Q: The target is a toxin from Actinomycetaceae: MAELYIFRSALKHGCSEEDIEKAFFGAVCEIVEQPDPRKVIRLGFDTVGRLLEVGAIVEEDIRVFHAMKARTRYVEEAERRK

The starting antibody Fv, with heavy (HC) and light (LC) chains each numbered sequentially, is: VH: EVQLVESGGGLVQPKGSLKLSCATSGFTFSDYFMHWVRQAPGKDLEWVARIYPKSNNYATYYAASVKDRITISRDDSQSMLYLEMNSLRSEDTAMYYCVRDPLLRSSPSYFFWGQGTTLTVSS VL: EIQMTQTTSSLSASLGDRVTISCRASQDIYNYLNWYQQQPDGAVKLLIYYTSNLQSGVPSRFSGSGSGTDYSLTITNLEQEDIATYFCQQGLVSRLTFGGGTKLEIK

Backbone model:
Amino acid sequence: MAELYIFRSALKHGCSEEDIEKAFFGAVCEIVEQPDPRKVIRLGFDTVGRLLEVGAIVEEDIRVFHAMKARTRYVEEAERRK
Amino acid sequence: EVQLVESGGGLVQPKGSLKLSCATSGFTFSDYFMHWVRQAPGKDLEWVARIYPKSNNYATYYAASVKDRITISRDDSQSMLYLEMNSLRSEDTAMYYCVRDPLLRSSPSYFFWGQGTTLTVSS
Amino acid sequence: EIQMTQTTSSLSASLGDRVTISCRASQDIYNYLNWYQQQPDGAVKLLIYYTSNLQSGVPSRFSGSGSGTDYSLTITNLEQEDIATYFCQQGLVSRLTFGGGTKLEIK
């Protein structure tokens, strides 16, 4: 239902649109960085099993502004929130 | 060459109605989000509404200040964007701009603005 | 919503001068910040997109910089044609918001 729009900045670290979509919608963890506008970091696996961090603004649609291989700080943050 | 040409502005009485048009050319109109943005005399620019492409079922969103009085619509076969305004008030007096949003899934672009059309609601 | 603030509403400068116009966002906008030139008749021209990218056809004497919440437009070697109002706009969220503008006048 929610449409996903990938900003050019999310493509600069070599993640494809397909990988970003898979990692975002199949995410294993979501960190809410800010409630308004709702800003999230999702951790999810791409099509070849790499863990990605995907940063998005979530409104009536989903605006992905950032994507790359997950950095340690977000993995640790996700573990702290378990 | 990308062109956005607004028309349909003019003088209207309070509580009246008006429909603004934006004729577009030089790009694949059906791929783009479109906005209307306005500026009252001596005031800041204010976002009014946006409409999504067919791939998003033409979803529409409005600023709270205009909700329920204004309808944004599009005709992809004619490459036209519209803003229908009802129950007009003096605060609706402004220059209205048609704006193309650069957010596309597959193609780089940037915000593109029309030259604007003026709506005056008599007081 | 994301508020955009330009604290300087008007500026006077001489031909050949260098001026800097500031814009502040109420929260981080990740460099999704655009600068526009608005003529007295209302015509709006994009100058800079994504903080520092110069739009095609814009003279190289225009430049943009910034990050986080703080952004700047710099115009060097001012020319008569630069008399206009300059405003910033964030493009991170779908509800577009704009700075109040800075009117530039040449002495």

A: Every structure here, and every gain, loss or lack of change, is estimated by computation rather than measured.

Q: The first round pairs LC Gly91Phe with LC Val93Thr in CDR-L3. Gly91 grazes target Phe7 and Arg63, while Val93 packs against target Pro37 and Ile57. What happens?

A: The pair is predicted to be advantageous and becomes the template, the design that further substitutions build on. Both new residues form backbone hydrogen bonds with target Arg63, and Thr93 lies against Pro37 and Glu59. LC Arg95 also gains a salt bridge to target Glu60. The loop may be better anchored, though neither substitution can be credited alone.

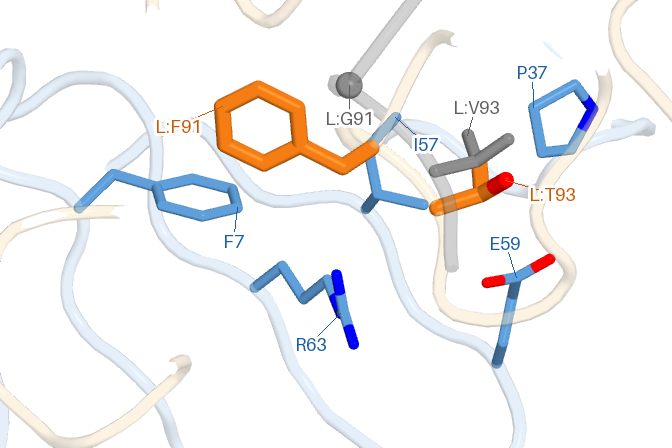
LC Val93Thr and Gly91Phe, old side chains gray and new ones orange, with target Phe7, Pro37, Ile57, Glu59 and Arg63 in blue. These views use one predicted model apiece and draw its polar contacts as dashes; a bond that most other predictions lack is treated as absent in the text.

Q: What about HC Ser106Ile, at a CDR-H3 position with no steady target contact?

A: It is predicted to be damaging, so the template stays. Isoleucine finds no partner either, and HC Asn56 gains a hydrogen bond to target Glu3. These contacts do not explain the loss.

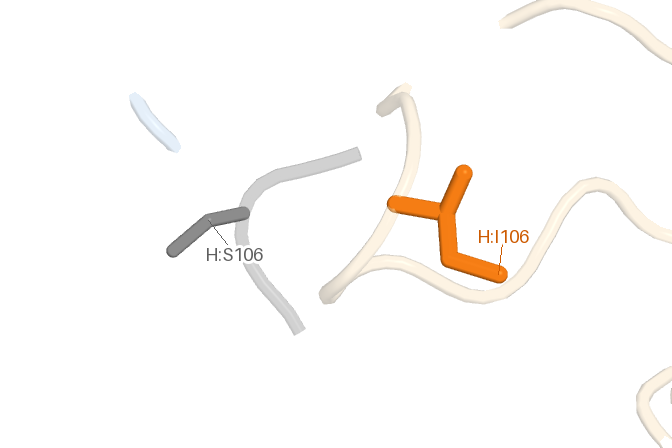
HC Ser106Ile, with the old binder laid onto the new pose and no target residue close enough to draw.

Q: HC Leu104 has no stable contact, while LC Tyr32 in CDR-L1 packs against target Phe7 and Ser9 and hydrogen-bonds to Ser9. How do HC Leu104Gly and LC Tyr32Gln fare?

A: They are predicted to be advantageous, and both are kept. Gln32 retains the Phe7 packing and a bond to Ser9, while Gly104 brushes target Tyr5. LC Phe91, LC Tyr50 and HC Phe33 now rest on target Phe7, Arg8 and Tyr5, respectively. Shedding bulk may let these neighbours settle closer.

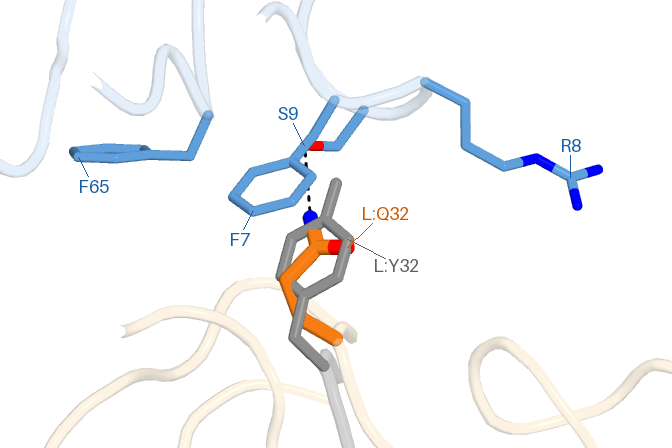
LC Tyr32Gln with target Phe7, Arg8, Ser9 and Phe65.

Q: And HC Gly104Phe with LC Tyr49Phe? Gly104 only skims target Tyr5, as framework Tyr49 does target Arg8.

A: The combination is predicted to be damaging and is dropped. Phe104 packs against Tyr5, and Phe49 remains marginal. Despite the added contact, CDR-H3 may prefer glycine's flexibility, although the lost LC hydroxyl could also matter.

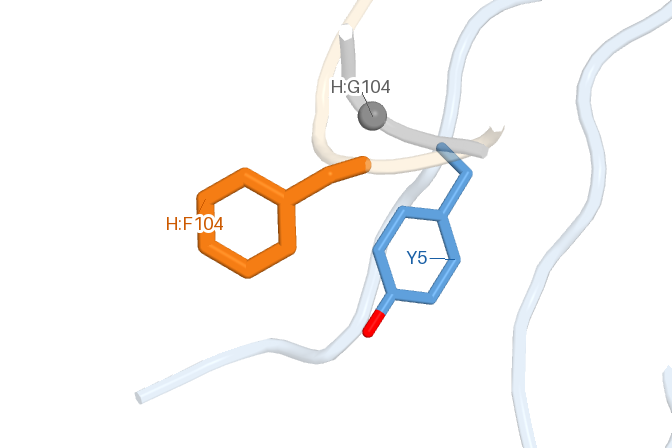
HC Gly104Phe beside target Tyr5.

Q: Next come LC Gln32Arg and LC Phe91Asn. Both original residues pack against target Phe7, with Gln32 bonding to target Ser9 and Phe91 making a backbone bond with target Arg63.

A: This round is predicted to be severely damaging, leaving the template unchanged. Arg32 preserves glutamine's contacts, but Asn91 hardly reaches Phe7 or Arg63. Losing the aromatic ring is a plausible cause, though the added charge may contribute.

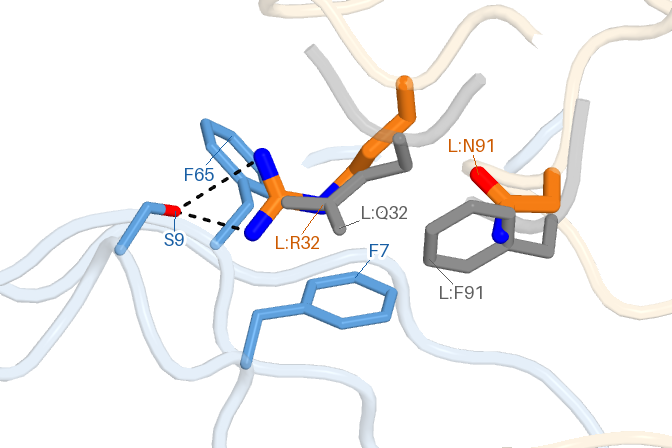
LC Gln32Arg and Phe91Asn with target Phe7, Ser9 and Phe65.

Q: HC Asn56 in CDR-H2 hydrogen-bonds to target Tyr5, and LC Ser94 to target Glu59 and Glu60. What follows from HC Asn56Phe and LC Ser94Gln?

A: They are predicted to be highly damaging and are discarded. The complex cannot be modelled reliably, so the new contacts are unknown. Larger side chains may disrupt short polar links at either site.

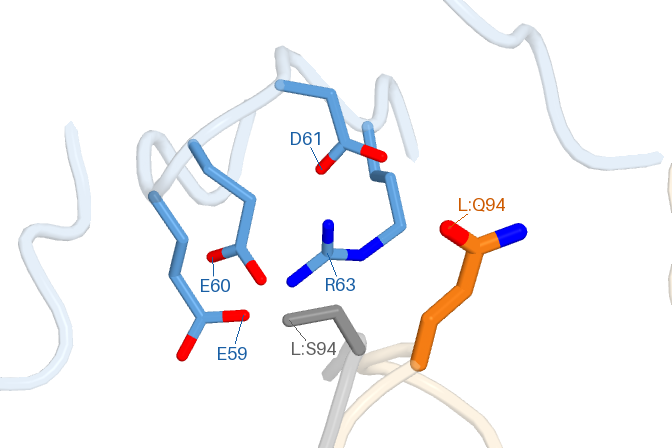
LC Ser94Gln with target Glu59, Glu60, Asp61 and Arg63.

Q: What of HC Pro53Lys with LC Tyr50Arg? Pro53 makes no lasting contact, and Tyr50 in CDR-L2 rests on target Arg8.

A: Together they are predicted to be advantageous, giving a new template. Lys53 has no steady partner, and Arg50 packs against Arg8 despite their like charges. Arginines can stack, and extra positive charge might suit this site's acidic residues, but the contacts offer no clear explanation.

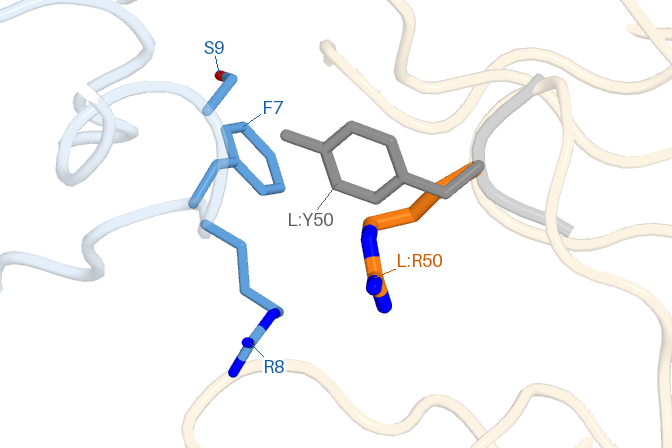
LC Tyr50Arg with target Phe7, Arg8 and Ser9.

Q: LC Leu92 sits against target Phe7, Ile57 and Phe65, and LC Ser94 bonds to target Glu59 and Glu60. How about LC Leu92Trp and Ser94Glu?

A: The pair is predicted to be severely damaging and is not kept. No dependable binding arrangement emerges. Tryptophan may overfill the hydrophobic patch, and glutamate would bring negative charge toward acidic neighbours.

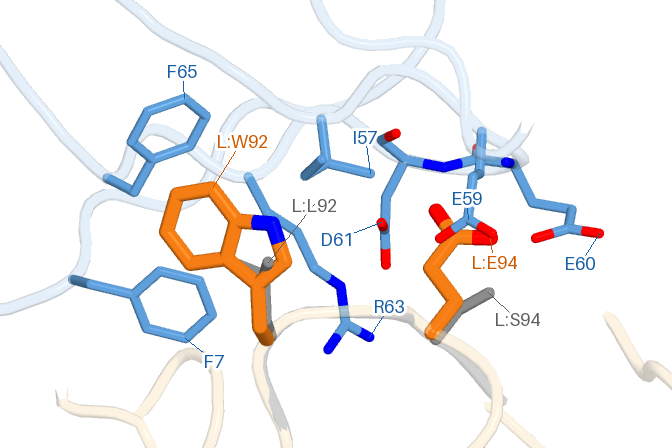
LC Leu92Trp and Ser94Glu, laid onto the earlier design's pose, with target Phe7, Ile57, Glu59, Glu60, Asp61, Arg63 and Phe65.

Q: HC Phe33Tyr and LC Phe91Tyr each add a hydroxyl. Phe33 in CDR-H1 packs against target Tyr5, while Phe91 contacts target Phe7 and Arg63. What is the effect?

A: They are predicted to be tolerated, with no real gain, so the template stands. Tyr33 adds a hydrogen bond to Tyr5, and Tyr91 reproduces phenylalanine's contacts. The new bond may only repay the cost of taking a hydroxyl out of water.

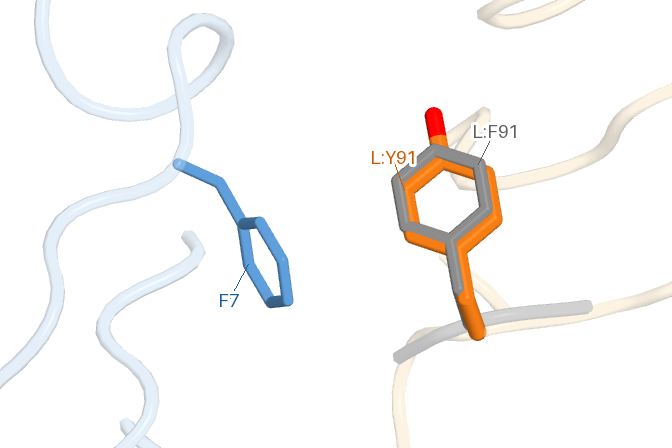
LC Phe91Tyr beside target Phe7.

Q: What about LC Leu92Tyr and Ser94Lys, replacing the leucine on target Phe7, Ile57 and Phe65 and the serine bonded to target Glu59 and Glu60?

A: This pair is predicted to be strongly damaging and is set aside, again without a trustworthy pose. With either charge at LC 94 faring badly alongside a bulkier LC 92, crowding is a reasonable guess.

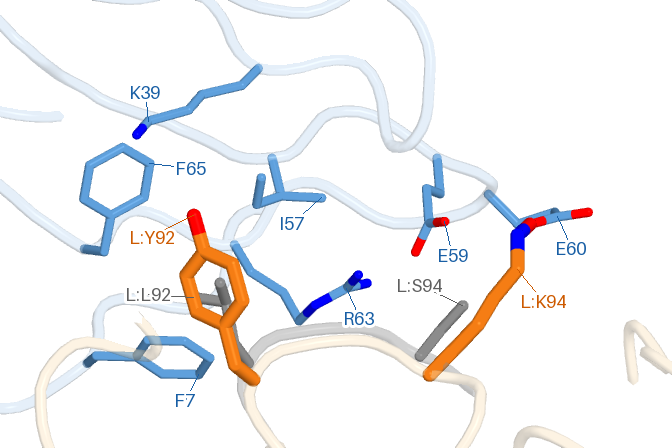
LC Leu92Tyr and Ser94Lys with target Phe7, Lys39, Ile57, Glu59, Glu60, Arg63 and Phe65.

Q: HC Asn56 now bonds to target Glu3 and Tyr5. LC Thr93 touches target Pro37 and makes a backbone bond with Arg63. How do HC Asn56His and LC Thr93Val compare?

A: They are predicted to be tolerated, a neutral exchange that is not adopted. His56 packs against target Tyr5 and Glu60, and Val93 against Pro37 and Ile57. Target Glu60 loses its links to HC Arg50 and LC Ser94 but gains others, including a hydrogen bond from HC Tyr61. The changes appear to balance.

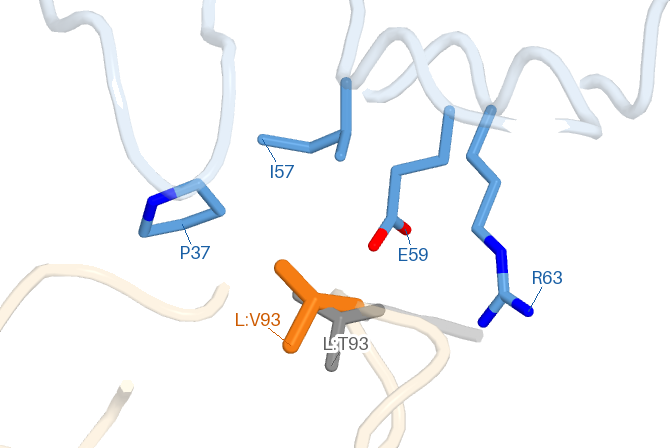
LC Thr93Val with target Pro37, Ile57, Glu59 and Arg63.

Q: In CDR-H2, HC Tyr52 packs against and hydrogen-bonds to target Asp61, while HC Ser55 scarcely meets target Glu3. What do Tyr52Asp and Ser55Phe do?

A: They are predicted to be very damaging, and neither is retained. Phe55 packs against Glu3, but Asp52 has no steady contact, and HC Leu103 leaves target Phe7. Replacing Asp61's partner with a short, like-charged residue is the likelier cause.

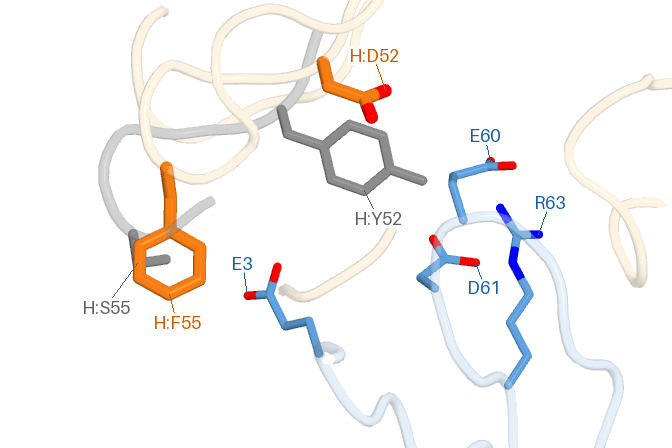
HC Tyr52Asp and Ser55Phe with target Glu3, Glu60, Asp61 and Arg63.

Q: And HC Asn56Leu with LC Ser94Val? Asn56 bonds to target Glu3 and Tyr5, and Ser94 to target Glu59 and Glu60.

A: The round is predicted to be damaging, so the template holds. Leu56 packs against Glu3, while Val94 packs against Glu59 and keeps the backbone bond to it. Neither side chain can hydrogen-bond, which probably leaves these carboxylates less well satisfied.

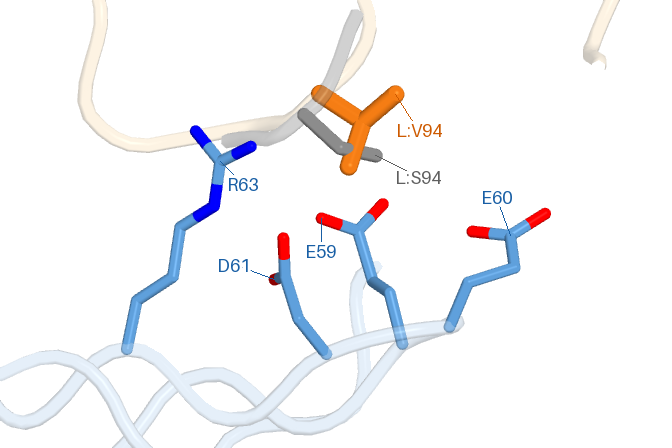
LC Ser94Val with target Glu59, Glu60, Asp61 and Arg63.

Q: What does HC Phe33Ile do alone, replacing the ring that rests on target Tyr5?

A: It is predicted to be advantageous and joins the template. Ile33 only brushes Tyr5, but HC Leu103 gains packing against target Arg63, and LC Arg95 forms a salt bridge to target Glu60. The smaller side chain may let nearby loops seat better.

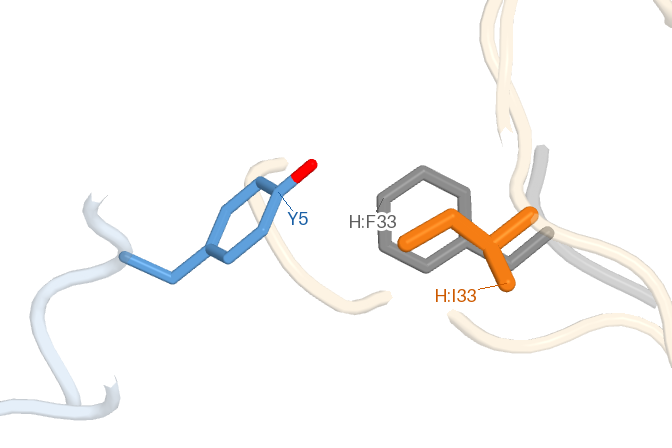
HC Phe33Ile beside target Tyr5.

Q: HC Leu103 lies against target Tyr5, Phe7 and Arg63, and LC Thr93 contacts target Pro37 and Arg63. How do HC Leu103Phe and LC Thr93Ile fare?

A: The enlargement is predicted to be severely damaging and is rejected. Phe103 keeps leucine's contacts and adds target Asp61, while Ile93 keeps Pro37 but loses the backbone bond with Arg63. LC Ser94 and Arg95 both lose target Glu60, suggesting that extra bulk displaces CDR-L3.

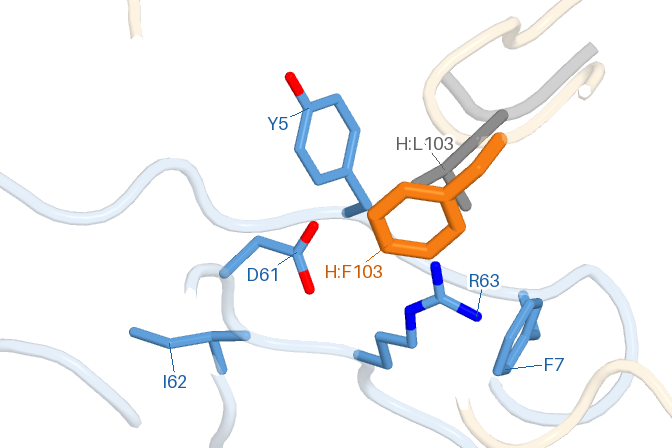
HC Leu103Phe with target Tyr5, Phe7, Asp61, Ile62 and Arg63.

Q: What about LC Phe91Tyr by itself, where phenylalanine packs against target Phe7 and makes a backbone bond with Arg63?

A: It is predicted to be tolerated, changing little, so phenylalanine stays. Tyr91 keeps both contacts, suggesting that the ring matters and the hydroxyl adds nothing.

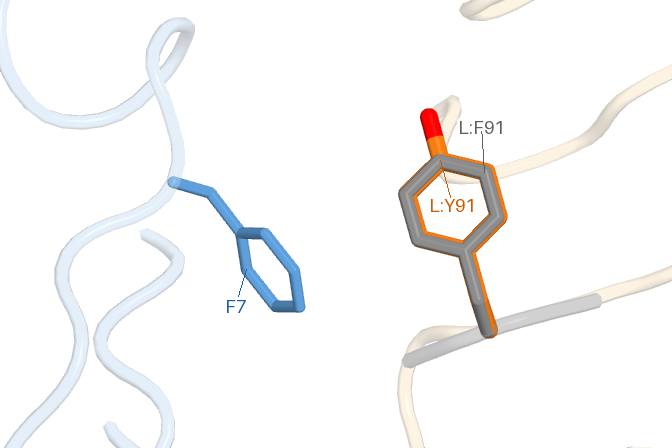
LC Phe91Tyr next to target Phe7.

Q: And LC Ser94Arg alone, replacing the serine bonded to target Glu59 and Glu60?

A: It is predicted to be highly damaging and is not carried forward. Arg94 keeps the backbone bond to Glu59 and forms a salt bridge with target Asp61, but sits close to positively charged target Arg63. Serine's side-chain bonds vanish, HC Arg50 shifts from Glu60 to Glu59, and HC Leu103 loses target Phe7 and Arg63. As the earlier replacements also suggest, this site seems to need a small hydrogen-bonding residue.

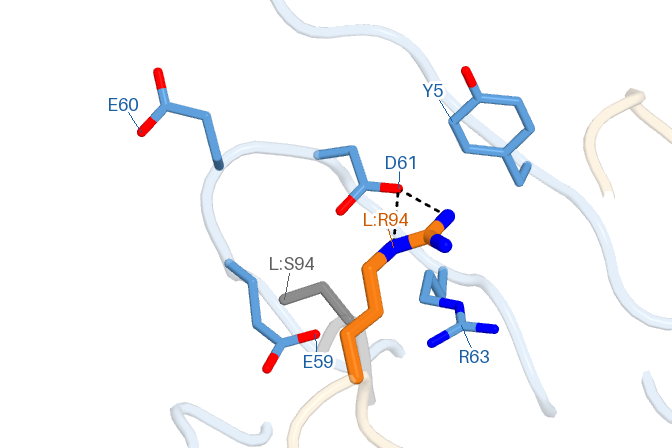
LC Ser94Arg with target Tyr5, Glu59, Glu60, Asp61 and Arg63.

Q: Which design is best overall?

A: The template carrying HC Phe33Ile, Pro53Lys and Leu104Gly with LC Tyr32Gln, Tyr50Arg, Gly91Phe and Val93Thr. It is predicted to be far better than the start, with a confidently modelled interface: VH: EVQLVESGGGLVQPKGSLKLSCATSGFTFSDYIMHWVRQAPGKDLEWVARIYKKSNNYATYYAASVKDRITISRDDSQSMLYLEMNSLRSEDTAMYYCVRDPLGRSSPSYFFWGQGTTLTVSS VL: EIQMTQTTSSLSASLGDRVTISCRASQDIYNQLNWYQQQPDGAVKLLIYRTSNLQSGVPSRFSGSGSGTDYSLTITNLEQEDIATYFCQQFLTSRLTFGGGTKLEIK

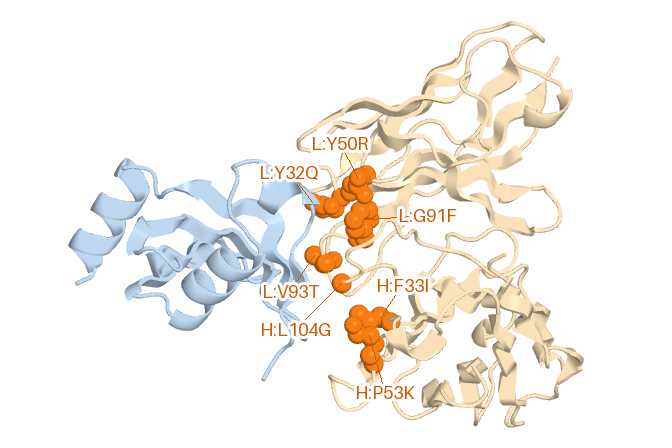
The whole final complex, target pale blue and binder pale orange, with side chains that differ from the start as orange spheres.

Q: What does this target want from a binder?

A: The predictions favor closely fitted hydrophobic residues on the target's strands and adjoining loop: an aromatic at LC 91 against Phe7, leucine at LC 92 against Ile57 and Phe65, and leucine at HC 103 across Tyr5, Phe7 and Arg63. Threonine at LC 93 suits target Pro37, with valine tolerated in one pairing.

The target's acidic loop is best met by polar partners: LC Ser94 and Arg95 at Glu59 and Glu60, HC Arg50 at Glu60, and HC Tyr52 at Asp61. Around the edge, LC Gln27, Tyr30 and Gln32 hydrogen-bond to target Gln34, Lys39 and Ser9, and HC Asn56 to target Glu3.

Less bulk is favored at HC 33 and, apparently, HC 104. The predictions argue against replacing LC Ser94 and, from paired substitutions only, against enlarging LC 92 or HC 103 or removing the rings at LC 91 and HC 52. Added contacts seem unhelpful when they disturb this arrangement.